# Side-chain substitutions in a nanobody against adenylate cyclase

The target is adenylate cyclase from Desulfovibrionaceae.

Target sequence: MPMETELKYLGVNLDDVRHRLQALGADFQGKRFESNIVFDDEQRSLKGRGILVRLRDDGRRILTLKRPPAGPVPEGVKAWDEHETRIDDPGVIETLLGTLGYAPAFSYEKVREEWILEGCHICLDQMPFGDFLEIEGDPLAIPVAASALGVKSCEASTKNYHQLNREHREAVGLEPRESFVFDSDKKKALLAQLSKASESGQIPHRS

Starting nanobody, numbered sequentially along the chain: QVQLQESGGGLVQAGGSLRLSCAASGNISRSVFYGWYRQAPGKEREFVAAIFRGVPDLYADSVKGRFTISRDNAKNTVYLQMNSLKPEDTAVYYCASRLVQYWGQGTQVTVSS

Structure prediction before any mutation:
């Protein structure tokens, strides 16, 4: 794989970006509400070993295991030992993990709208604490894509959303909290919007 | 699969002009993006200009006002008109499409003082 980089842009207007993506003829991939539950024991033993166990619901039900790679990782390559599978019944998975001593440790939510623009992966992310644009692609392509999407002047960051959540909570005087979820009314509104778009065929199911 | 072929490079005096051409083949003629990048000896490849469908053309600050990108859809060719050339414009110029997924072989531009 060629070397790829991801950059987040802050303070963006997602509606403006979407309009530009449409005008550029970018390939719409889908828009989904993601509900994520991360499992661990009370001592956070999995986190301490670099292991993530996550149950995701984004219209698909996905069990994810991420763990450190077994061997050395080449420079410039992101390498996690990542395994995913679709599941029919999350209740069975929760019971299995509970029997093994793991329970929900924290949860997070987002609305992710994905596009492909000439090989760059573009994500329009609505987070409980703000709106973000992610551009993933060749380092030579990202600035050009950012310019085309009108976000060249916006602040760029390499931080993950967990770091950005922590910084947001500190900046507005809230207690630290690992979980970031939408409030009830906002979540209801977002789910209703996504359901309406799915009925019109704007968010096709991938077979 | 995409093939890009640059032409039009050469030696030119400072203050002169050159026009580079990039002929595209295969199915890339419907690409949203065509761009020019350049690489001077000992330097990293850098952005010069891009033409997009549906948004204004983009230019690096160092060439704005001097270079003009254009496209002839009938010939599936992208051009870079370079005016008021300076010695610091000396580089190998590369045509790119699909946001740098595809590159041409490059054409040398040398600007003498």

All structures and outcomes described here were computed, and none was measured in the laboratory.

## 1. Gln101 to Asp

The first design changed the binder's Gln101, in CDR3, to Asp, and the predicted effect was negative. Gln101 had only grazed the target's Glu118 and Gly119. With Asp, the nanobody could not be placed reliably, so there were no new contacts to compare. Repulsion between the added carboxylate and Glu118 is a plausible cause. The starting sequence remained the template, the best design so far and the basis for the next.

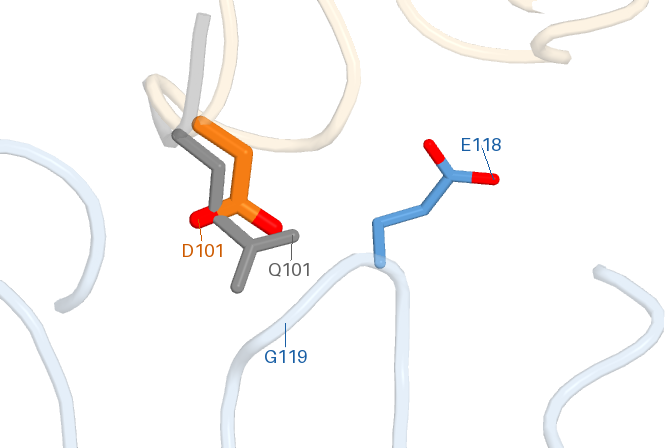
Gln101 to Asp near the target's Glu118 and Gly119, with the old side chain in gray, the new one in orange and target residues in blue. Throughout, dashed lines are the polar contacts of just the one model drawn; the text goes by what most predictions agree on, which may be fewer bonds.

## 2. Val100 to Asn

Replacing Val100 in CDR3 with Asn was predicted to be advantageous. Valine had rested against the target's Asp138, Leu140 and Ala141. Asparagine gave up Leu140 but kept the others and formed a hydrogen bond to Asp138. Nearby, the binder's Leu99 gained contact with Ala141, while its Trp103 lost contact with Leu140. A small amide probably suits this site because it offers the carboxylate a polar partner, which valine's side chain cannot. Asn100 entered the template.

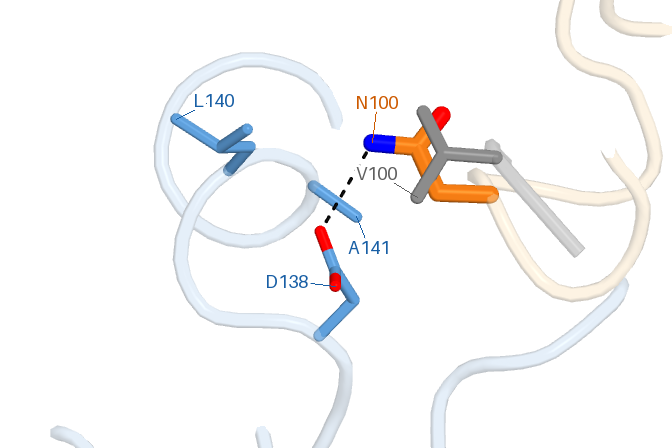
Val100 to Asn beside the target's Asp138, Leu140 and Ala141.

## 3. Asn100 to Lys

With Asn100 changed to Lys, the modelled interface deteriorated sharply. Asparagine's hydrogen bond to the target's Asp138 and its fit against Ala141 gave way to an uncertain binding arrangement. Lysine might seem a natural partner for aspartate, but its long side chain may not fit where a short amide did. The template kept Asn100.

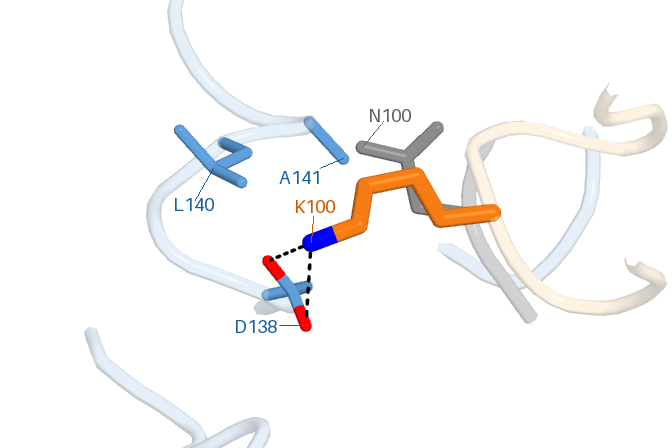
Asn100 to Lys with the target's Asp138, Leu140 and Ala141.

## 4. Phe33 to Tyr, Leu58 to Val and Arg98 to Ser

This design combined Phe33 to Tyr in CDR1, Leu58 to Val in CDR2 and Arg98 to Ser in CDR3, and was predicted to be very damaging. In the template, Phe33 had touched the target's Val144 and Leu58 its Ser147, both on a helix. Arg98 had lain along Glu118 and made a backbone-to-backbone hydrogen bond with Gly119.

No dependable model of the complex emerged. A hydroxyl added near a nonpolar surface, a shorter side chain at 58 and the loss of a positive charge near Glu118 were all possible causes. None of the substitutions was kept.

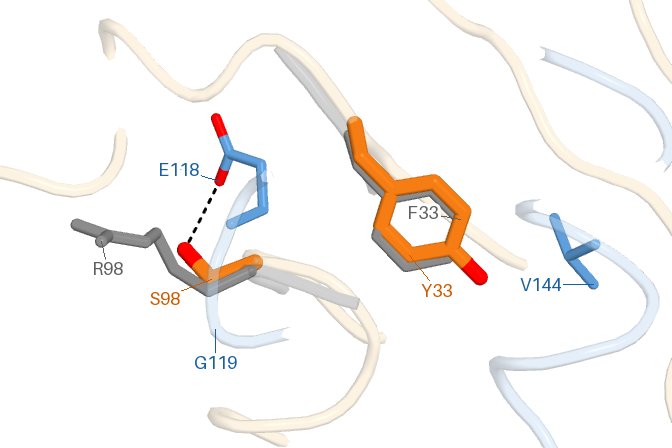
Arg98 to Ser and Phe33 to Tyr with the target's Glu118, Gly119 and Val144.

## 5. Val32 to Ile and Arg98 to Lys

When Val32 in CDR1 became Ile and Arg98 became Lys, the modelled interface improved. Isoleucine preserved valine's contact and backbone hydrogen bond with the target's Glu118, and also reached Leu24. Lysine retained arginine's contacts with Glu118 and Gly119 and added a hydrogen bond from its backbone to Glu118.

Both substitutions were conservative, keeping a branched nonpolar side chain at 32 and a positive charge at 98. Either could have supplied the gain, and both passed into the template.

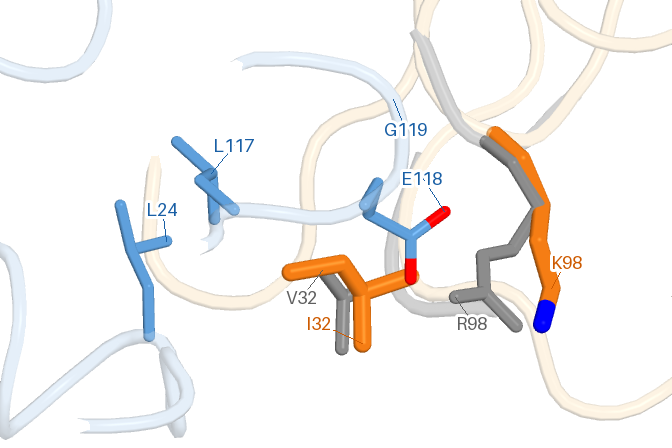
Val32 to Ile and Arg98 to Lys among the target's Leu24, Leu117, Glu118 and Gly119.

## 6. Ser31 to His, Leu58 to Thr and Lys98 to His

Changing Ser31 in CDR1 to His, Leu58 to Thr and Lys98 to His had a negative predicted effect. His31 lost serine's hydrogen bond to the target's Glu118, and Thr58 hardly reached Ser147. His98 still touched and hydrogen-bonded to Glu118, but lacked lysine's backbone bond with Gly119.

Elsewhere, the binder's Phe33 gained contact and a backbone hydrogen bond with Glu118, while its framework Tyr37 lost a hydrogen bond to the backbone of the target's Leu140. The scattered losses apparently outweighed the gains, and the template stayed as it was.

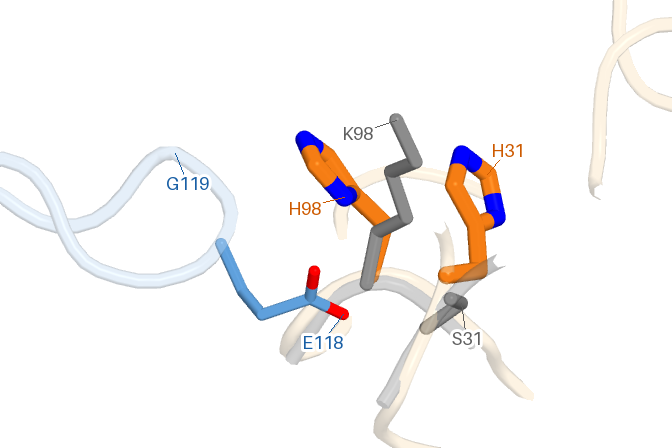
Lys98 to His and Ser31 to His near the target's Glu118 and Gly119.

## 7. Leu58 to Asp

On its own, Leu58 to Asp was predicted to be harmful. Leucine had simply leaned against the target's Ser147. Aspartate kept that contact, hydrogen-bonded to Ser147 and formed a salt bridge with the target's Lys152, while the binder's Val55 gained contact with Leu24.

However, the framework residues Tyr37 and Arg45 no longer pressed against the target's Leu140, and the binder's Lys98 lost its backbone bond with Gly119. The new polar pairs may have shifted the nanobody at the expense of more valuable contacts, so a salt bridge has to be judged alongside the rest of the interface. Leu58 was retained.

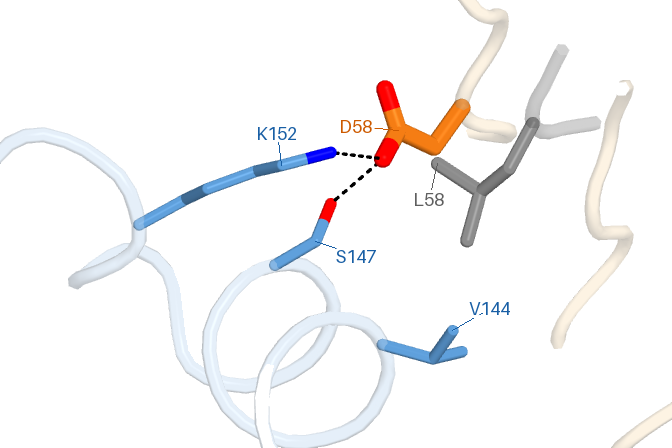
Leu58 to Asp with the target's Val144, Ser147 and Lys152.

## 8. Ile32 to Phe and Asn100 to Ile

The pairing of Ile32 to Phe with Asn100 to Ile had a strongly negative predicted effect. Ile32 had sat against the target's Leu24 and Glu118, and Asn100 had bonded to Asp138, but the variant's position on the target was unresolved. The ring may have crowded position 32, and isoleucine at 100 had no side-chain hydrogen bond to offer. Their separate effects were unknown, and neither was adopted.

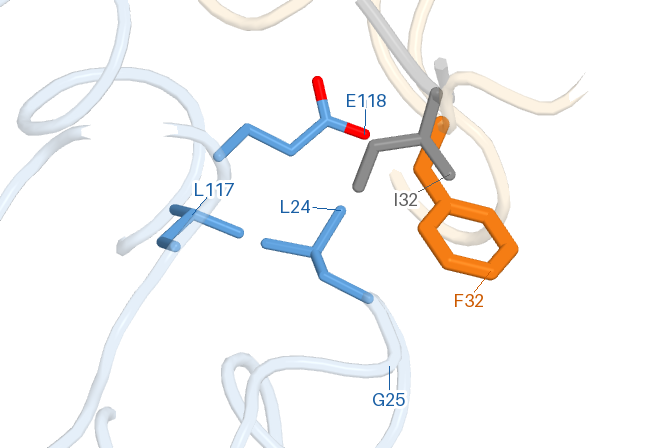
Ile32 to Phe beside the target's Leu24, Gly25, Leu117 and Glu118.

## 9. Ser31 to Trp and Leu58 to Trp

Substituting Trp for both Ser31 and Leu58 was predicted to be highly damaging. Trp31 made only glancing contact with the target's Glu118, where serine had formed a hydrogen bond. Trp58 extended beyond leucine's contact with Ser147 to cover the target's Pro143, Val144 and Lys152 as well.

Broader contact therefore did not ensure a better prediction. The lost hydrogen bond or the bulk of either ring could have been responsible. The template was unchanged.

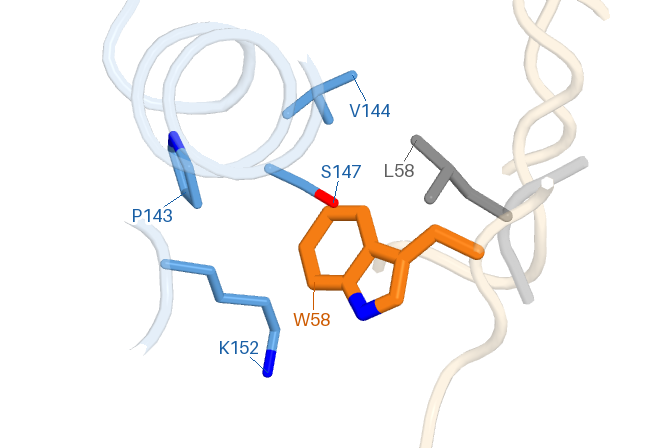
Leu58 to Trp against the target's Pro143, Val144, Ser147 and Lys152.

## 10. Ile28 to Ala and Gln101 to Lys

Ile28 to Ala in CDR1, together with Gln101 to Lys, was predicted to be helpful. Neither residue at 28 made lasting contact with the target, and Lys101 touched the target's Gly119 more lightly than glutamine had. The binder's Phe33 and Leu99 gained backbone hydrogen bonds to Glu118, while its Lys98 lost one.

The substituted residues' own contacts did not explain the gain. A positive charge near Glu118 may have helped, which would fit the opposite result with Asp101, but an indirect effect of Ala28 remained possible. Both joined the template.

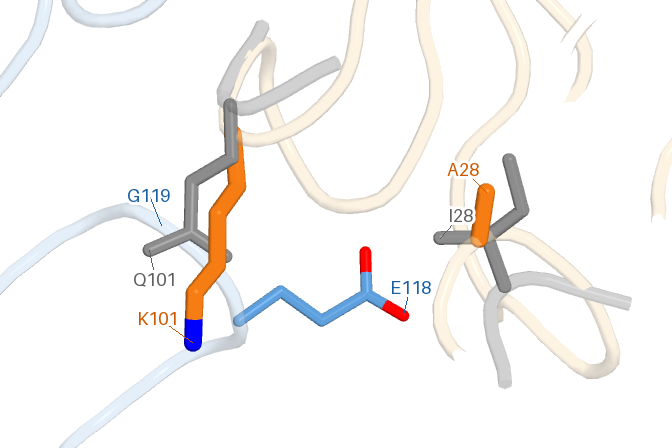
Gln101 to Lys and Ile28 to Ala, shown with the target's Glu118 and Gly119.

## 11. Ile32 to Val, Phe52 to Asn and Arg53 to Gln

This design returned Ile32 to Val and changed Phe52 to Asn and Arg53 to Gln in CDR2; the predicted effect was positive. Val32 kept its contact and backbone bond with the target's Glu118 but lost isoleucine's contact with Leu117. Phe52 had covered the target's Leu24, Val144 and Ala148, whereas Asn52 only brushed Leu24. Position 53 remained marginal to Leu24.

Meanwhile, the binder's Phe33 gained contacts with Leu24, Leu117 and Ala148. Smaller neighbours may have let its ring settle into the nonpolar patch that Ile32 and Phe52 had partly occupied. No substitution could be credited alone, and all three were carried forward.

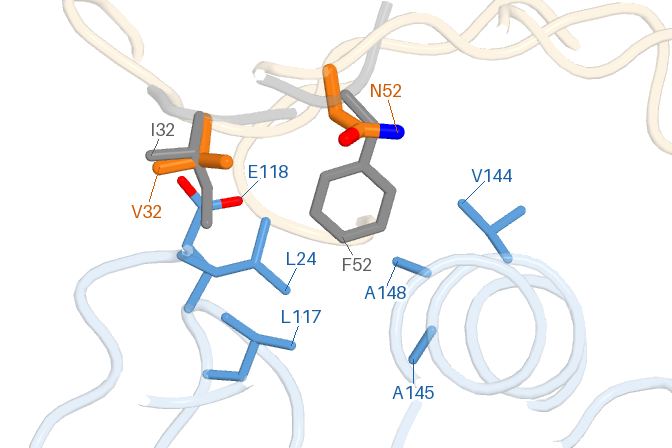
Ile32 to Val and Phe52 to Asn with the target's Leu24, Leu117, Glu118, Val144, Ala145 and Ala148.

## 12. Phe33 to Tyr, Ala50 to Thr and Asn100 to Phe

The modelled interface deteriorated greatly with Phe33 to Tyr, Ala50 to Thr in CDR2 and Asn100 to Phe. Phe33 had nestled among the target's Leu24, Leu117, Val144 and Ala148, with Ala50 also against Val144. The variant could not be docked with confidence. Added hydroxyls may have suited this nonpolar patch poorly, and Phe100 could not reproduce asparagine's bond to the target's Asp138. The template was retained.

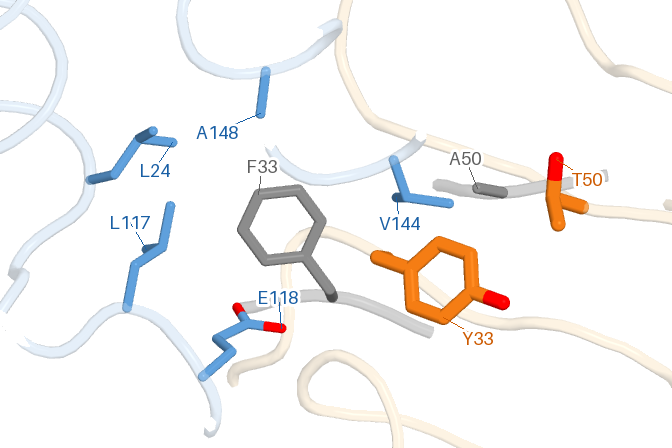
Phe33 to Tyr and Ala50 to Thr among the target's Leu24, Leu117, Glu118, Val144 and Ala148.

## 13. Leu99 to Glu and Asn100 to Trp

In CDR3, Leu99 to Glu with Asn100 to Trp was predicted to be severely harmful. Leu99 had occupied a largely nonpolar site formed by the target's Leu117, Glu118, Cys120, Ala141, Val144 and Ala145. No trustworthy arrangement was found for the variant. Burying a carboxylate there would probably be costly, as would fitting tryptophan into asparagine's place beside Asp138. Neither substitution was kept.

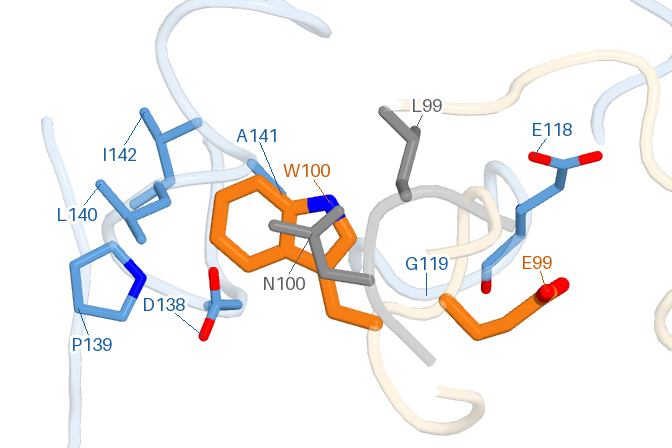
Leu99 to Glu and Asn100 to Trp, laid onto the template's pose, near the target's Glu118, Gly119 and Asp138 through Ile142.

## 14. Val55 to Phe and Asn100 to Asp

For Val55 to Phe in CDR2 combined with Asn100 to Asp, the predicted effect was strongly negative. Val55 had touched the target's Ala148, and the variant's contacts could not be established. Aspartate has nearly the shape of asparagine, but would face the target's Asp138 with a like charge. That repulsion, or crowding by Phe55, could account for the result. The template did not change.

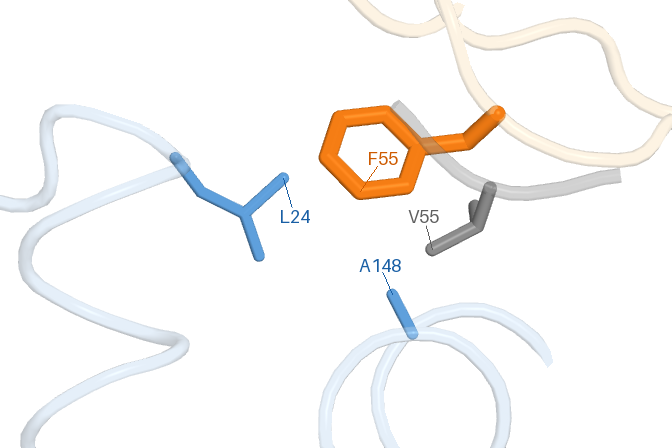
Val55 to Phe, laid onto the template's pose, beside the target's Leu24 and Ala148.

## 15. Ser31 to Met, Ala50 to Met and Leu99 to Val

Ser31 to Met, Ala50 to Met and Leu99 to Val were together predicted to be very damaging, and left the binding mode uncertain. In the template, Ser31 only skimmed the target's Glu118. Methionine at 50 may have been too large beside the target's Val144, and valine at 99 too short to fill leucine's site. None was adopted.

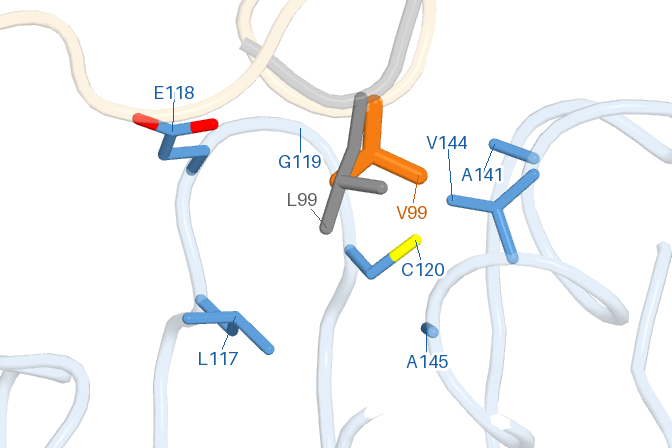
Leu99 to Val, laid onto the template's pose, with the target's Leu117 through Cys120, Ala141, Val144 and Ala145.

## What the predictions favor for this target

Design 11 was the best overall, with a confidently modelled interface and a predicted result far better than the start. It carried Ala28, Asn52, Gln53, Lys98, Asn100 and Lys101, with position 32 back at its original valine.

Final nanobody: QVQLQESGGGLVQAGGSLRLSCAASGNASRSVFYGWYRQAPGKEREFVAAINQGVPDLYADSVKGRFTISRDNAKNTVYLQMNSLKPEDTAVYYCASKLNKYWGQGTQVTVSS

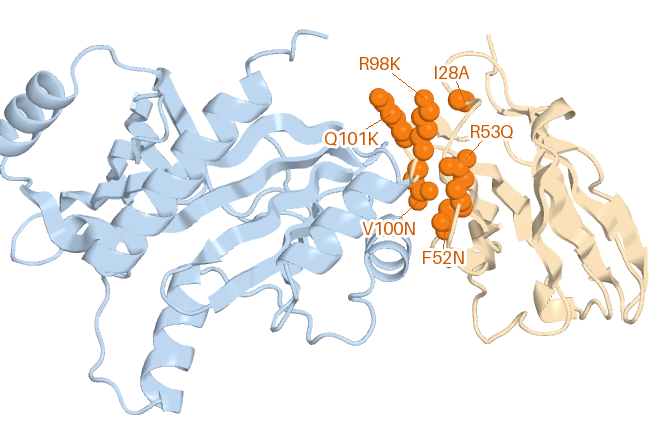
The final complex, with the target in pale blue, the binder in pale orange and side chains that differ from the start as orange spheres.

The predictions favored a nonpolar core, with the binder's Phe33 and Leu99 covering the surface around the target's Leu24, Leu117, Cys120 and the helical stretch from Ala141 to Ala148. Around that core, the binder's Phe47, Ala50 and Leu58 met Val144, its Val55 met Ala148, and its Tyr37 and Arg45 lay against Leu140. Modest side chains at 32 and 52 appeared to leave room for Phe33.

At the polar edges, the predictions favored a small neutral amide at binder position 100, facing the target's Asp138. The target's loop at Glu118 and Gly119 was held by backbone hydrogen bonds from binder positions 32, 33, 98 and 99, with lysines at 98 and 101 alongside.

The clearest choices to avoid, each tested alone, were Asp101, Lys100 and Asp58. Designs with Tyr33, larger residues at 31, 50 or 55, aromatic rings at 32, 58 or 100, or replacements for Leu99 also fared poorly, although those substitutions were only ever examined in combination.